# Designing an antibody Fv against a Sphingomonas DUF6894 family protein

Target, a DUF6894 family protein from an unclassified Sphingomonas (possibly one domain of it): MQRFFIHVWNGTGFVPDEEGQELPGPEAAVETAIDSVRSIVSEDARYGLIDLDGRVRVDDARGQTVAELAFRDAFTLRLEGDGS

Starting Fv, with its heavy chain (HC) and light chain (LC) each numbered sequentially: VH: EVQLVESGGGLVQPGGSLRLSCAASGFTYSDYNVHWVRQAPGKGLEWVAEFNSKGDETYYADSVKGRFTISADTSKNTAYLQMNSLRAEDTAVYYCARGFYDEEFGTQLNYPAYWGQGTLVTVSS VL: DIQMTQSPSSLSASVGDRVTITCRASQSVYWSLAWYQQKPGKAPKLLIYSASQLLSGVPSRFSGSRSGTDFTLTISSLQPEDFATYYCQQRASDVYTFGQGTKVEIK

Predicted structure:
Amino acid sequence: MQRFFIHVWNGTGFVPDEEGQELPGPEAAVETAIDSVRSIVSEDARYGLIDLDGRVRVDDARGQTVAELAFRDAFTLRLEGDGS
Amino acid sequence: EVQLVESGGGLVQPGGSLRLSCAASGFTYSDYNVHWVRQAPGKGLEWVAEFNSKGDETYYADSVKGRFTISADTSKNTAYLQMNSLRAEDTAVYYCARGFYDEEFGTQLNYPAYWGQGTLVTVSS
Amino acid sequence: DIQMTQSPSSLSASVGDRVTITCRASQSVYWSLAWYQQKPGKAPKLLIYSASQLLSGVPSRFSGSRSGTDFTLTISSLQPEDFATYYCQQRASDVYTFGQGTKVEIK
Repeated sequence: MQRFFIHVWNGTGFVPDEEGQELPGPEAAVETAIDSVRSIVSEDARYGLIDLDGRVRVDDARGQTVAELAFRDAFTLRLEGDGS
Repeated sequence: EVQLVESGGGLVQPGGSLRLSCAASGFTYSDYNVHWVRQAPGKGLEWVAEFNSKGDETYYADSVKGRFTISADTSKNTAYLQMNSLRAEDTAVYYCARGFYDEEFGTQLNYPAYWGQGTLVTVSS
Repeated sequence: DIQMTQSPSSLSASVGDRVTITCRASQSVYWSLAWYQQKPGKAPKLLIYSASQLLSGVPSRFSGSRSGTDFTLTISSLQPEDFATYYCQQRASDVYTFGQGTKVEIK
């Protein structure tokens, strides 16, 4: 178990993760960050807004970056006629 | 203005001891991790030690573990590297460095962005 | 320890050239990688952090990228002030290790 910090920027502001959370490793921390992004975007979608203008950064306890992901990286988008 | 100034280098015999200082201005060590990095003449960079001010945690390269001690005195805003049992292979320019504040995310990152100009340690009989 | 292997160890280039330096980690370091520039007699200067993030104040001709354990520093159009030695450094373990350096010289 290691402590990771999942920080979010969503175009309207920065949401720091000051407490962090204990996770099995960097891969689990990235999966947790993806789940957080999906939760955020899904909530906005309930009100008719799909807002992918954001990103998340995963840091460890020594201040090293494990990953930085754009909100769009948490999704695969399919639009009608997109294949044409 | 952020500045780091190393001092305490010099000529020392094998087996001897030396204490390096890194005086800071423009910031306080309580907010940042400090690093020591060395470079032997004509060679590449070697990370030596880190002091994590938040947890009073220290980390060392295997080549210096047990012989070197990093510390900081926040009241003097100065970091130290105590070097004992010195060997010829410890001959190098020693730099101190600290991380930076990432304004976009509003967090500290532990990548050394600010460096002193270095102090030379020569270990020779 | 995680070993960082840089290539090439040196290269010659002209002003205006595109320069690419690579660094390979012996195991995964995720995005915990930095690139530094060093000129003779001077302290290193941080260019890139988090594998691809440009430090504020560093010219936009510098960029970094990651593909698995392979990392690349690119200078899109070499300038006279860019002739220097470049180092990568992994920061994923308790012991941070540098690559051996790449010297970029005037052709």

All structures and changes in binding described here were computed, not measured.

1. The first variant combined HC Gly55Val with LC Ser50Ala and was predicted to bind more tightly than the starting design. Valine reached the target's Ala61, where glycine had made no lasting contact. Alanine stayed against target Thr65 but gave up serine's hydrogen bond. The new nonpolar contact plausibly helped, although neither swap was tested alone. This variant became the template, the best design so far and the basis for further swaps.

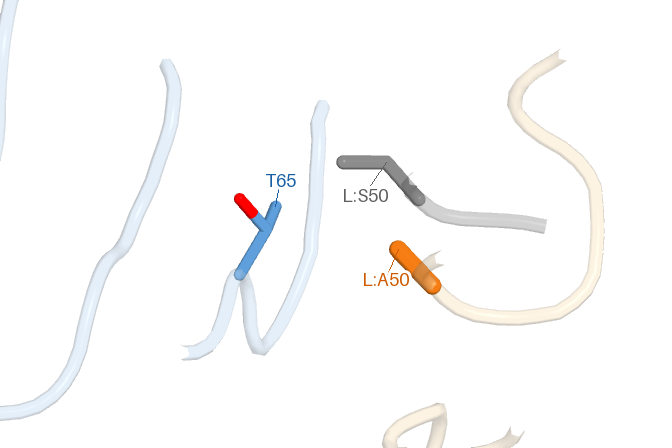
LC Ser50Ala beside target Thr65, with the old side chain gray, the new one orange and target residues blue. These views use one predicted model apiece and draw its polar contacts as dashes; a bond that most other predictions lack is treated as absent in the text.

2. With HC Lys54His and LC Ser93Gln, predicted binding was about the same. Histidine settled against target Arg62 and Gly63, in a loop that lysine had only grazed, while glutamine lost serine's backbone hydrogen bond to Arg62. Gain and loss may have cancelled. The template was kept.

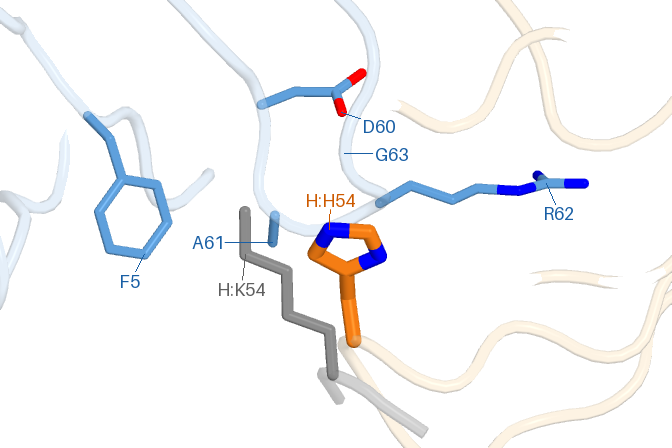
HC Lys54His near target Asp60, Ala61, Arg62 and Gly63.

3. HC Thr107Tyr was disfavored by the calculation. Like threonine, tyrosine lay against target His7 and hydrogen-bonded to Arg57, and it also reached Phe14. Elsewhere, LC Arg91 lost a backbone hydrogen bond to target Gln64. The local contacts did not explain the setback, but a larger contact surface was evidently no guarantee of improvement.

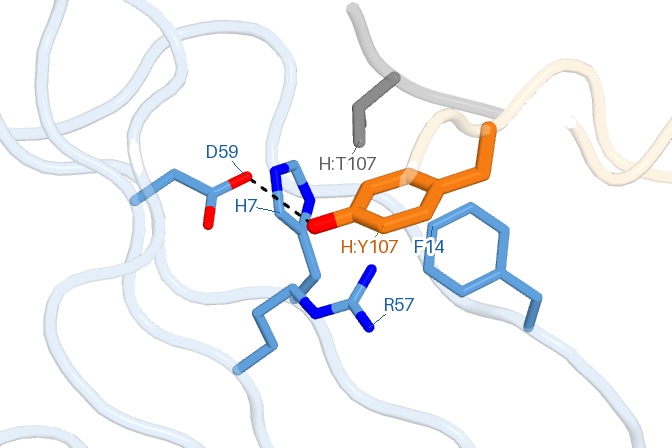
HC Thr107Tyr with target His7, Phe14, Arg57 and Asp59.

4. The variant carrying HC Tyr59Leu and LC Tyr30Lys was predicted to bind far more weakly. Leucine scarcely reached target Arg62, against which tyrosine had rested, and lysine traded target Pro26 and Glu27 for Val66. Arg62 gained a salt bridge to HC Glu57 but lost one to HC Glu50, along with backbone hydrogen bonds from LC Ser93 and Asp94. Disruption around this arginine was a likely cost.

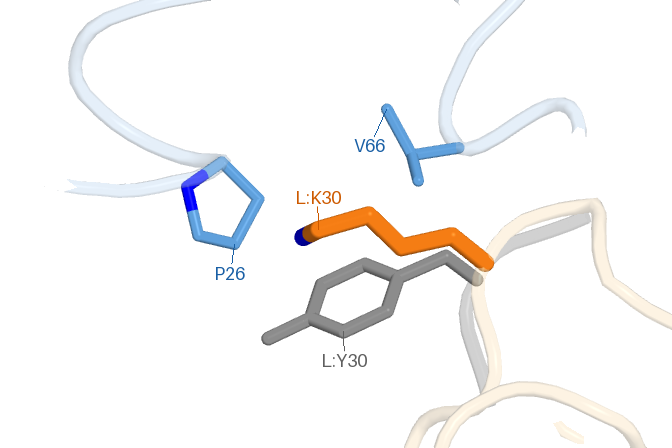
LC Tyr30Lys near target Pro26 and Val66, with the old binder laid onto the new pose.

5. HC Tyr59Thr together with HC Leu109Phe was strongly disfavored. The original residues had rested against target Arg62 and Arg57, respectively. The variant could not be placed reliably on the target, so its contacts were unknown. Both variants lacking HC Tyr59 had fared badly, suggesting that its ring mattered, though each carried a second swap.

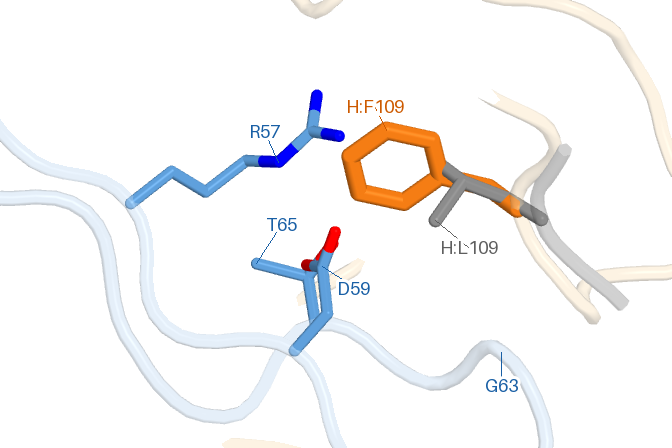
HC Leu109Phe near target Arg57, Asp59, Gly63 and Thr65, with the variant laid onto the earlier design's pose.

6. Combining HC Phe105Glu, LC Ser93Met and LC Tyr96Asp gave much weaker predicted binding, again without a trustworthy complex. Phenylalanine had covered target Trp9, Phe14, Arg55 and Arg57, serine had bonded to Arg62 through its backbone, and tyrosine had hydrogen-bonded to Arg62 and Gln64. Acids might seem natural partners for arginines, but they probably could not replace the broad surfaces of two aromatic rings.

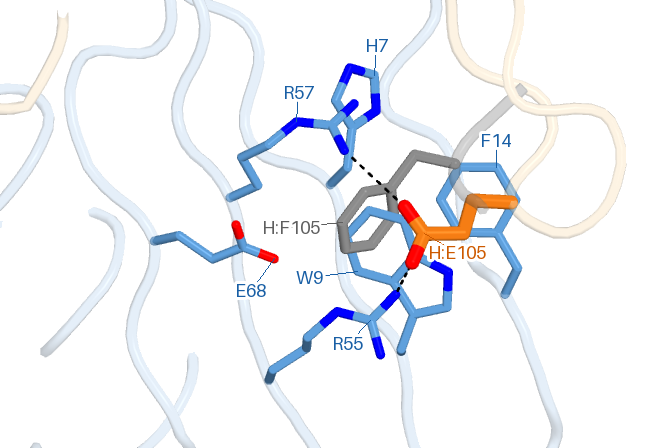
HC Phe105Glu with target His7, Trp9, Phe14, Arg55, Arg57 and Glu68.

7. The calculation favored HC Gly106Ile with LC Tyr30Leu, and this variant became the template. Leucine kept tyrosine's contacts with target Pro26 and Glu27 and added Val66, while neighboring LC Trp31 gained Leu69. Isolated from the target, isoleucine made no persistent contact where glycine had brushed Phe14, and HC Thr107 lost its hydrogen bond to target Arg57. Improved nonpolar packing by the light chain seemed the likelier source of the gain.

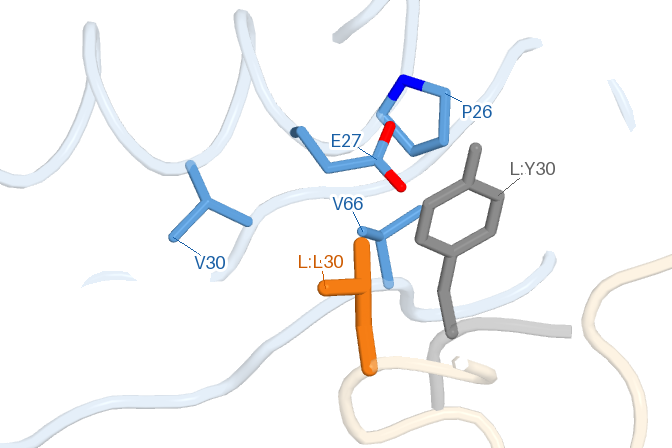
LC Tyr30Leu with target Pro26, Glu27, Val30 and Val66.

8. HC Phe105Leu plus LC Leu30Val was predicted to bind more weakly. The new leucine retained target His7 and Phe14 but lost Arg57. Valine kept its predecessor's partners and added target Val30, although LC Ser32 lost its hydrogen bond to the backbone of target Thr65. An aromatic face can stack on arginine in a way leucine cannot, which may account for part of the decline.

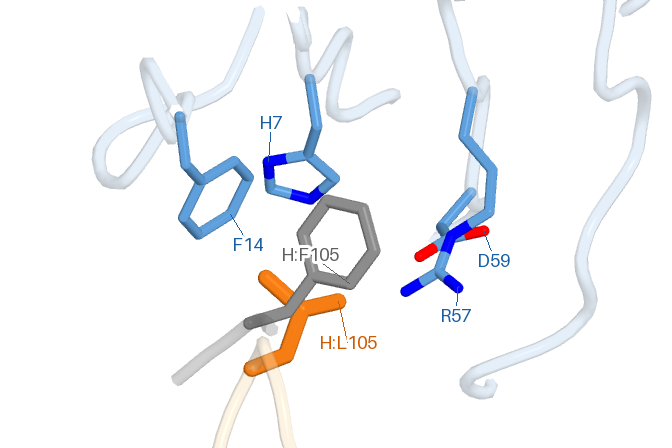
HC Phe105Leu with target His7, Phe14, Arg57 and Asp59.

9. A variant with HC Gln108Phe and LC Ser32Thr was disfavored. At HC 108, both residues merely skimmed target Gly63. Serine had touched target Gln64 and hydrogen-bonded to the Thr65 backbone, whereas threonine only lay against Val66. Its extra methyl group may have kept the hydroxyl from taking up the same position.

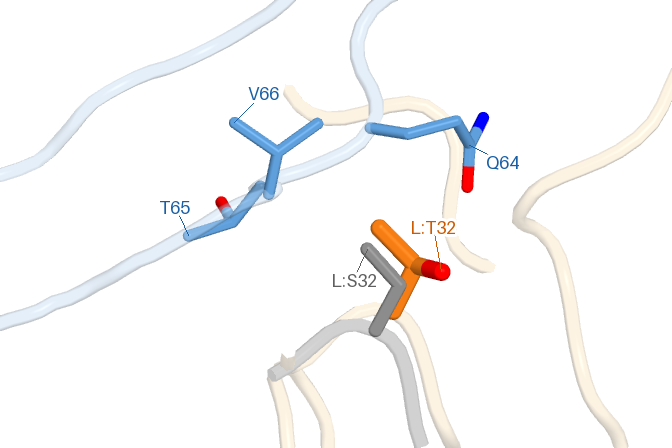
LC Ser32Thr with target Gln64, Thr65 and Val66.

10. Three LC swaps, Ala50Ser, Gln53Arg and Ser93Gly, were together predicted to tighten binding and were carried into the template. The restored serine regained its hydrogen bond to target Thr65. Arginine lay against target Glu68, as glutamine had, despite bringing a like charge near Arg55. Glycine preserved the backbone hydrogen bond to Arg62, which needed no side chain. HC Leu109, Asn110 and Tyr111 also made new contacts with target Gln64 or Thr65, so the benefit may have been shared.

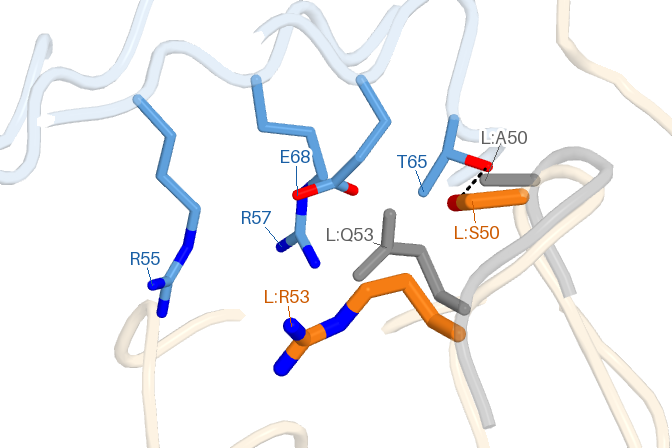
LC Gln53Arg and Ala50Ser with target Arg55, Arg57, Thr65 and Glu68.

11. LC Tyr49Phe, Asp94Glu and Tyr96Val were heavily disfavored as a set. Framework residue Tyr49 had been only marginally in touch with target Arg57. By contrast, Asp94 had held target Arg62 through a salt bridge and a backbone hydrogen bond, and Tyr96 through packing and another hydrogen bond. Glutamate hardly touched it, valine lost contact, and the HC Glu50 salt bridge disappeared too. Keeping the negative charge was apparently insufficient without the surrounding geometry.

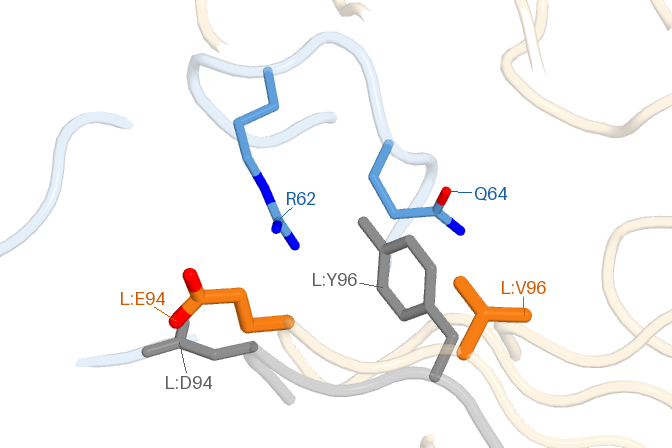
LC Asp94Glu and Tyr96Val with target Arg62 and Gln64.

12. The single reversion HC Ile106Gly was predicted to bind more tightly and became the template. Isoleucine had by now come to rest on target Phe14, whereas glycine made no stable contact. However, HC Glu104 moved from target Trp9 to Phe14, HC Phe105 gained Val8, and HC Thr107 recovered its hydrogen bond to Arg57. Glycine probably let the loop seat its neighbors better, which also pointed to LC Leu30 as the useful swap in variant 7.

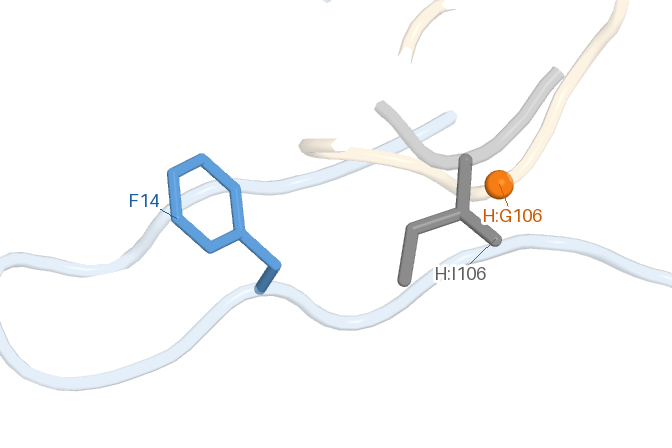
HC Ile106Gly beside target Phe14.

13. Predicted binding fell sharply with HC Asn110Leu, HC Tyr111His and LC Ser50Gly. Asparagine had hydrogen-bonded to target Gln64 and the backbones of Arg62 and Gly63, while leucine only leaned on these residues. Histidine lost tyrosine's packing and hydrogen bonds with Gln64 and Thr65, and glycine lost serine's bond to Thr65. This polar stretch seemed to need hydrogen-bonding partners as well as shape.

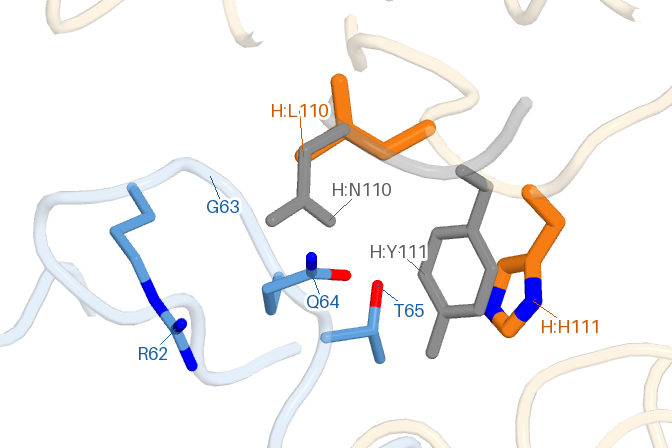
HC Asn110Leu and Tyr111His with target Arg62, Gly63, Gln64 and Thr65.

14. The combination of HC Gln108Tyr, LC Leu30Tyr and LC Tyr96His was predicted to bind much more weakly. HC 108 remained peripheral, and LC Tyr30 touched target Glu27 and Val66 in addition to leucine's Pro26. Histidine hydrogen-bonded to target Arg62 and Gln64 but no longer lay against Arg62. That loss, and those of HC Leu109 at Thr65 and HC Tyr111 at Gln64, may have outweighed the gains.

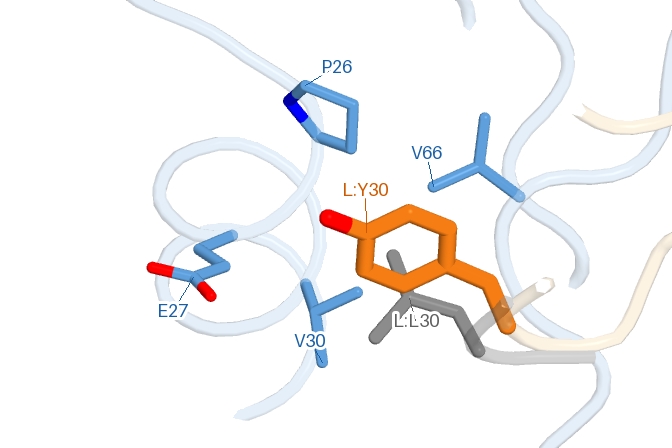
LC Leu30Tyr with target Pro26, Glu27, Val30 and Val66.

15. HC Asp102Trp with HC Leu109Asp was disfavored by a wide margin. Tryptophan gave up aspartate's salt bridge to target Arg57 and made only glancing contact. The new aspartate hydrogen-bonded to target Thr65 but lost leucine's packing there and on Arg57. That arginine thus lost both a countercharge and nonpolar cover, which a new salt bridge between LC Arg53 and target Glu68 apparently could not offset.

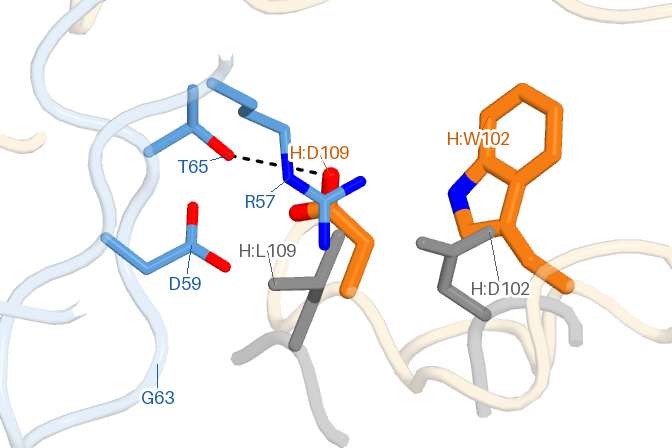
HC Leu109Asp and Asp102Trp with target Arg57, Asp59, Gly63 and Thr65.

16. For LC Trp31Phe and Ser32Leu, the calculation gave far weaker binding and no dependable structure of the complex. Tryptophan had spanned target Val30 and Val66 through Leu69, with hydrogen bonds to the Val66 and Glu68 backbones. Serine had bonded to the Thr65 backbone. Neither replacement has a side-chain hydrogen-bond donor, and phenylalanine covers less surface, so either could have contributed.

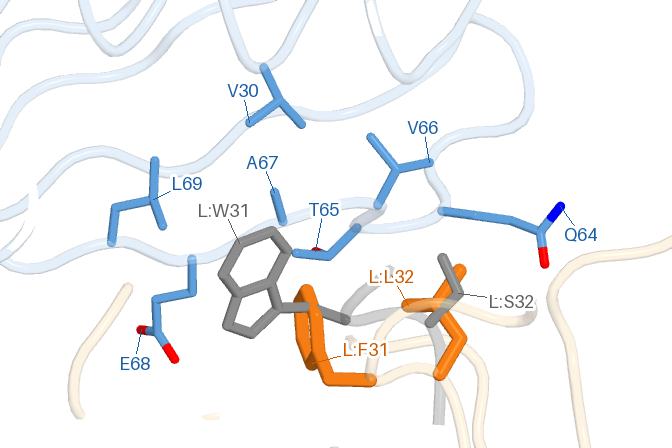
LC Trp31Phe and Ser32Leu with target Val30 and Gln64 through Leu69.

17. On its own, HC Lys54Phe was predicted to weaken binding. Lysine had just brushed target Ala61, while phenylalanine pressed against Arg62 and Gly63, as histidine had in variant 2. Neither ring brought an improvement. Here HC Asn110 and Tyr111 lost hydrogen bonds to target Gln64, although others formed, so the ring may have unsettled the arrangement around this loop.

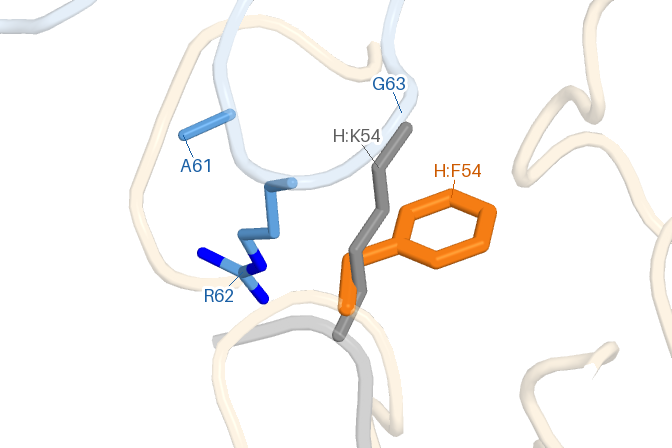
HC Lys54Phe with target Ala61, Arg62 and Gly63.

The best design overall was variant 12, which was predicted to bind far more tightly than the starting Fv and had a confidently modelled interface. It retained HC Gly55Val and LC Tyr30Leu, Gln53Arg and Ser93Gly.

Its sequence: VH: EVQLVESGGGLVQPGGSLRLSCAASGFTYSDYNVHWVRQAPGKGLEWVAEFNSKVDETYYADSVKGRFTISADTSKNTAYLQMNSLRAEDTAVYYCARGFYDEEFGTQLNYPAYWGQGTLVTVSS VL: DIQMTQSPSSLSASVGDRVTITCRASQSVLWSLAWYQQKPGKAPKLLIYSASRLLSGVPSRFSGSRSGTDFTLTISSLQPEDFATYYCQQRAGDVYTFGQGTKVEIK

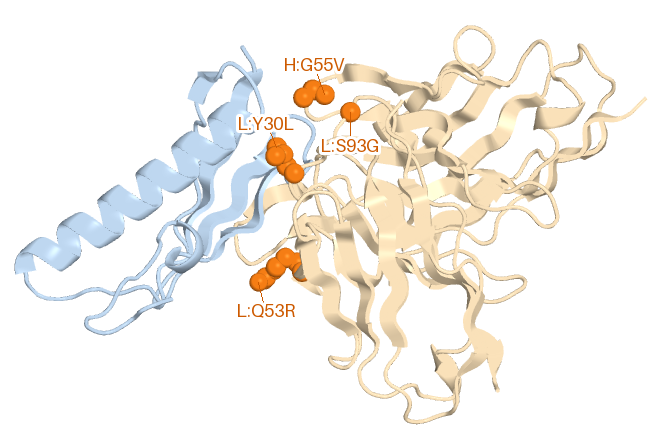
The final complex, with the target pale blue, the binder pale orange and side chains that differ from the start as orange spheres.

The predictions favored a binder that surrounded target Arg62 with acids (HC Glu50, LC Asp94) and tyrosines (HC Tyr59, LC Tyr96), while HC Asn110, HC Tyr111, LC Ser32 and LC Ser50 supplied hydrogen bonds along the stretch from Arg62 to Thr65. Target Arg57 was best served by an acid at HC 102, an aromatic ring at HC 105, threonine at HC 107 and leucine at HC 109, with HC Glu104 pairing with Arg55. LC Trp31 covered the strand from target Val66 to Leu69. At the edges, the preferred designs placed aliphatic side chains against target Ala61 (HC Val55) and Pro26 (LC Leu30), with LC Arg53 beside Glu68.

The calculations argued against stripping rings or countercharges from target Arg57 and Arg62, removing hydrogen-bonding groups near Gln64 and Thr65, and adding aromatic bulk at HC 108. Most of these lessons came from combined swaps and remained inferences. The single swaps gave the clearest advice: the predictions preferred lysine to phenylalanine at HC 54, glycine to isoleucine at HC 106, and threonine to tyrosine at HC 107, even though the bulkier residue touched more of the target each time.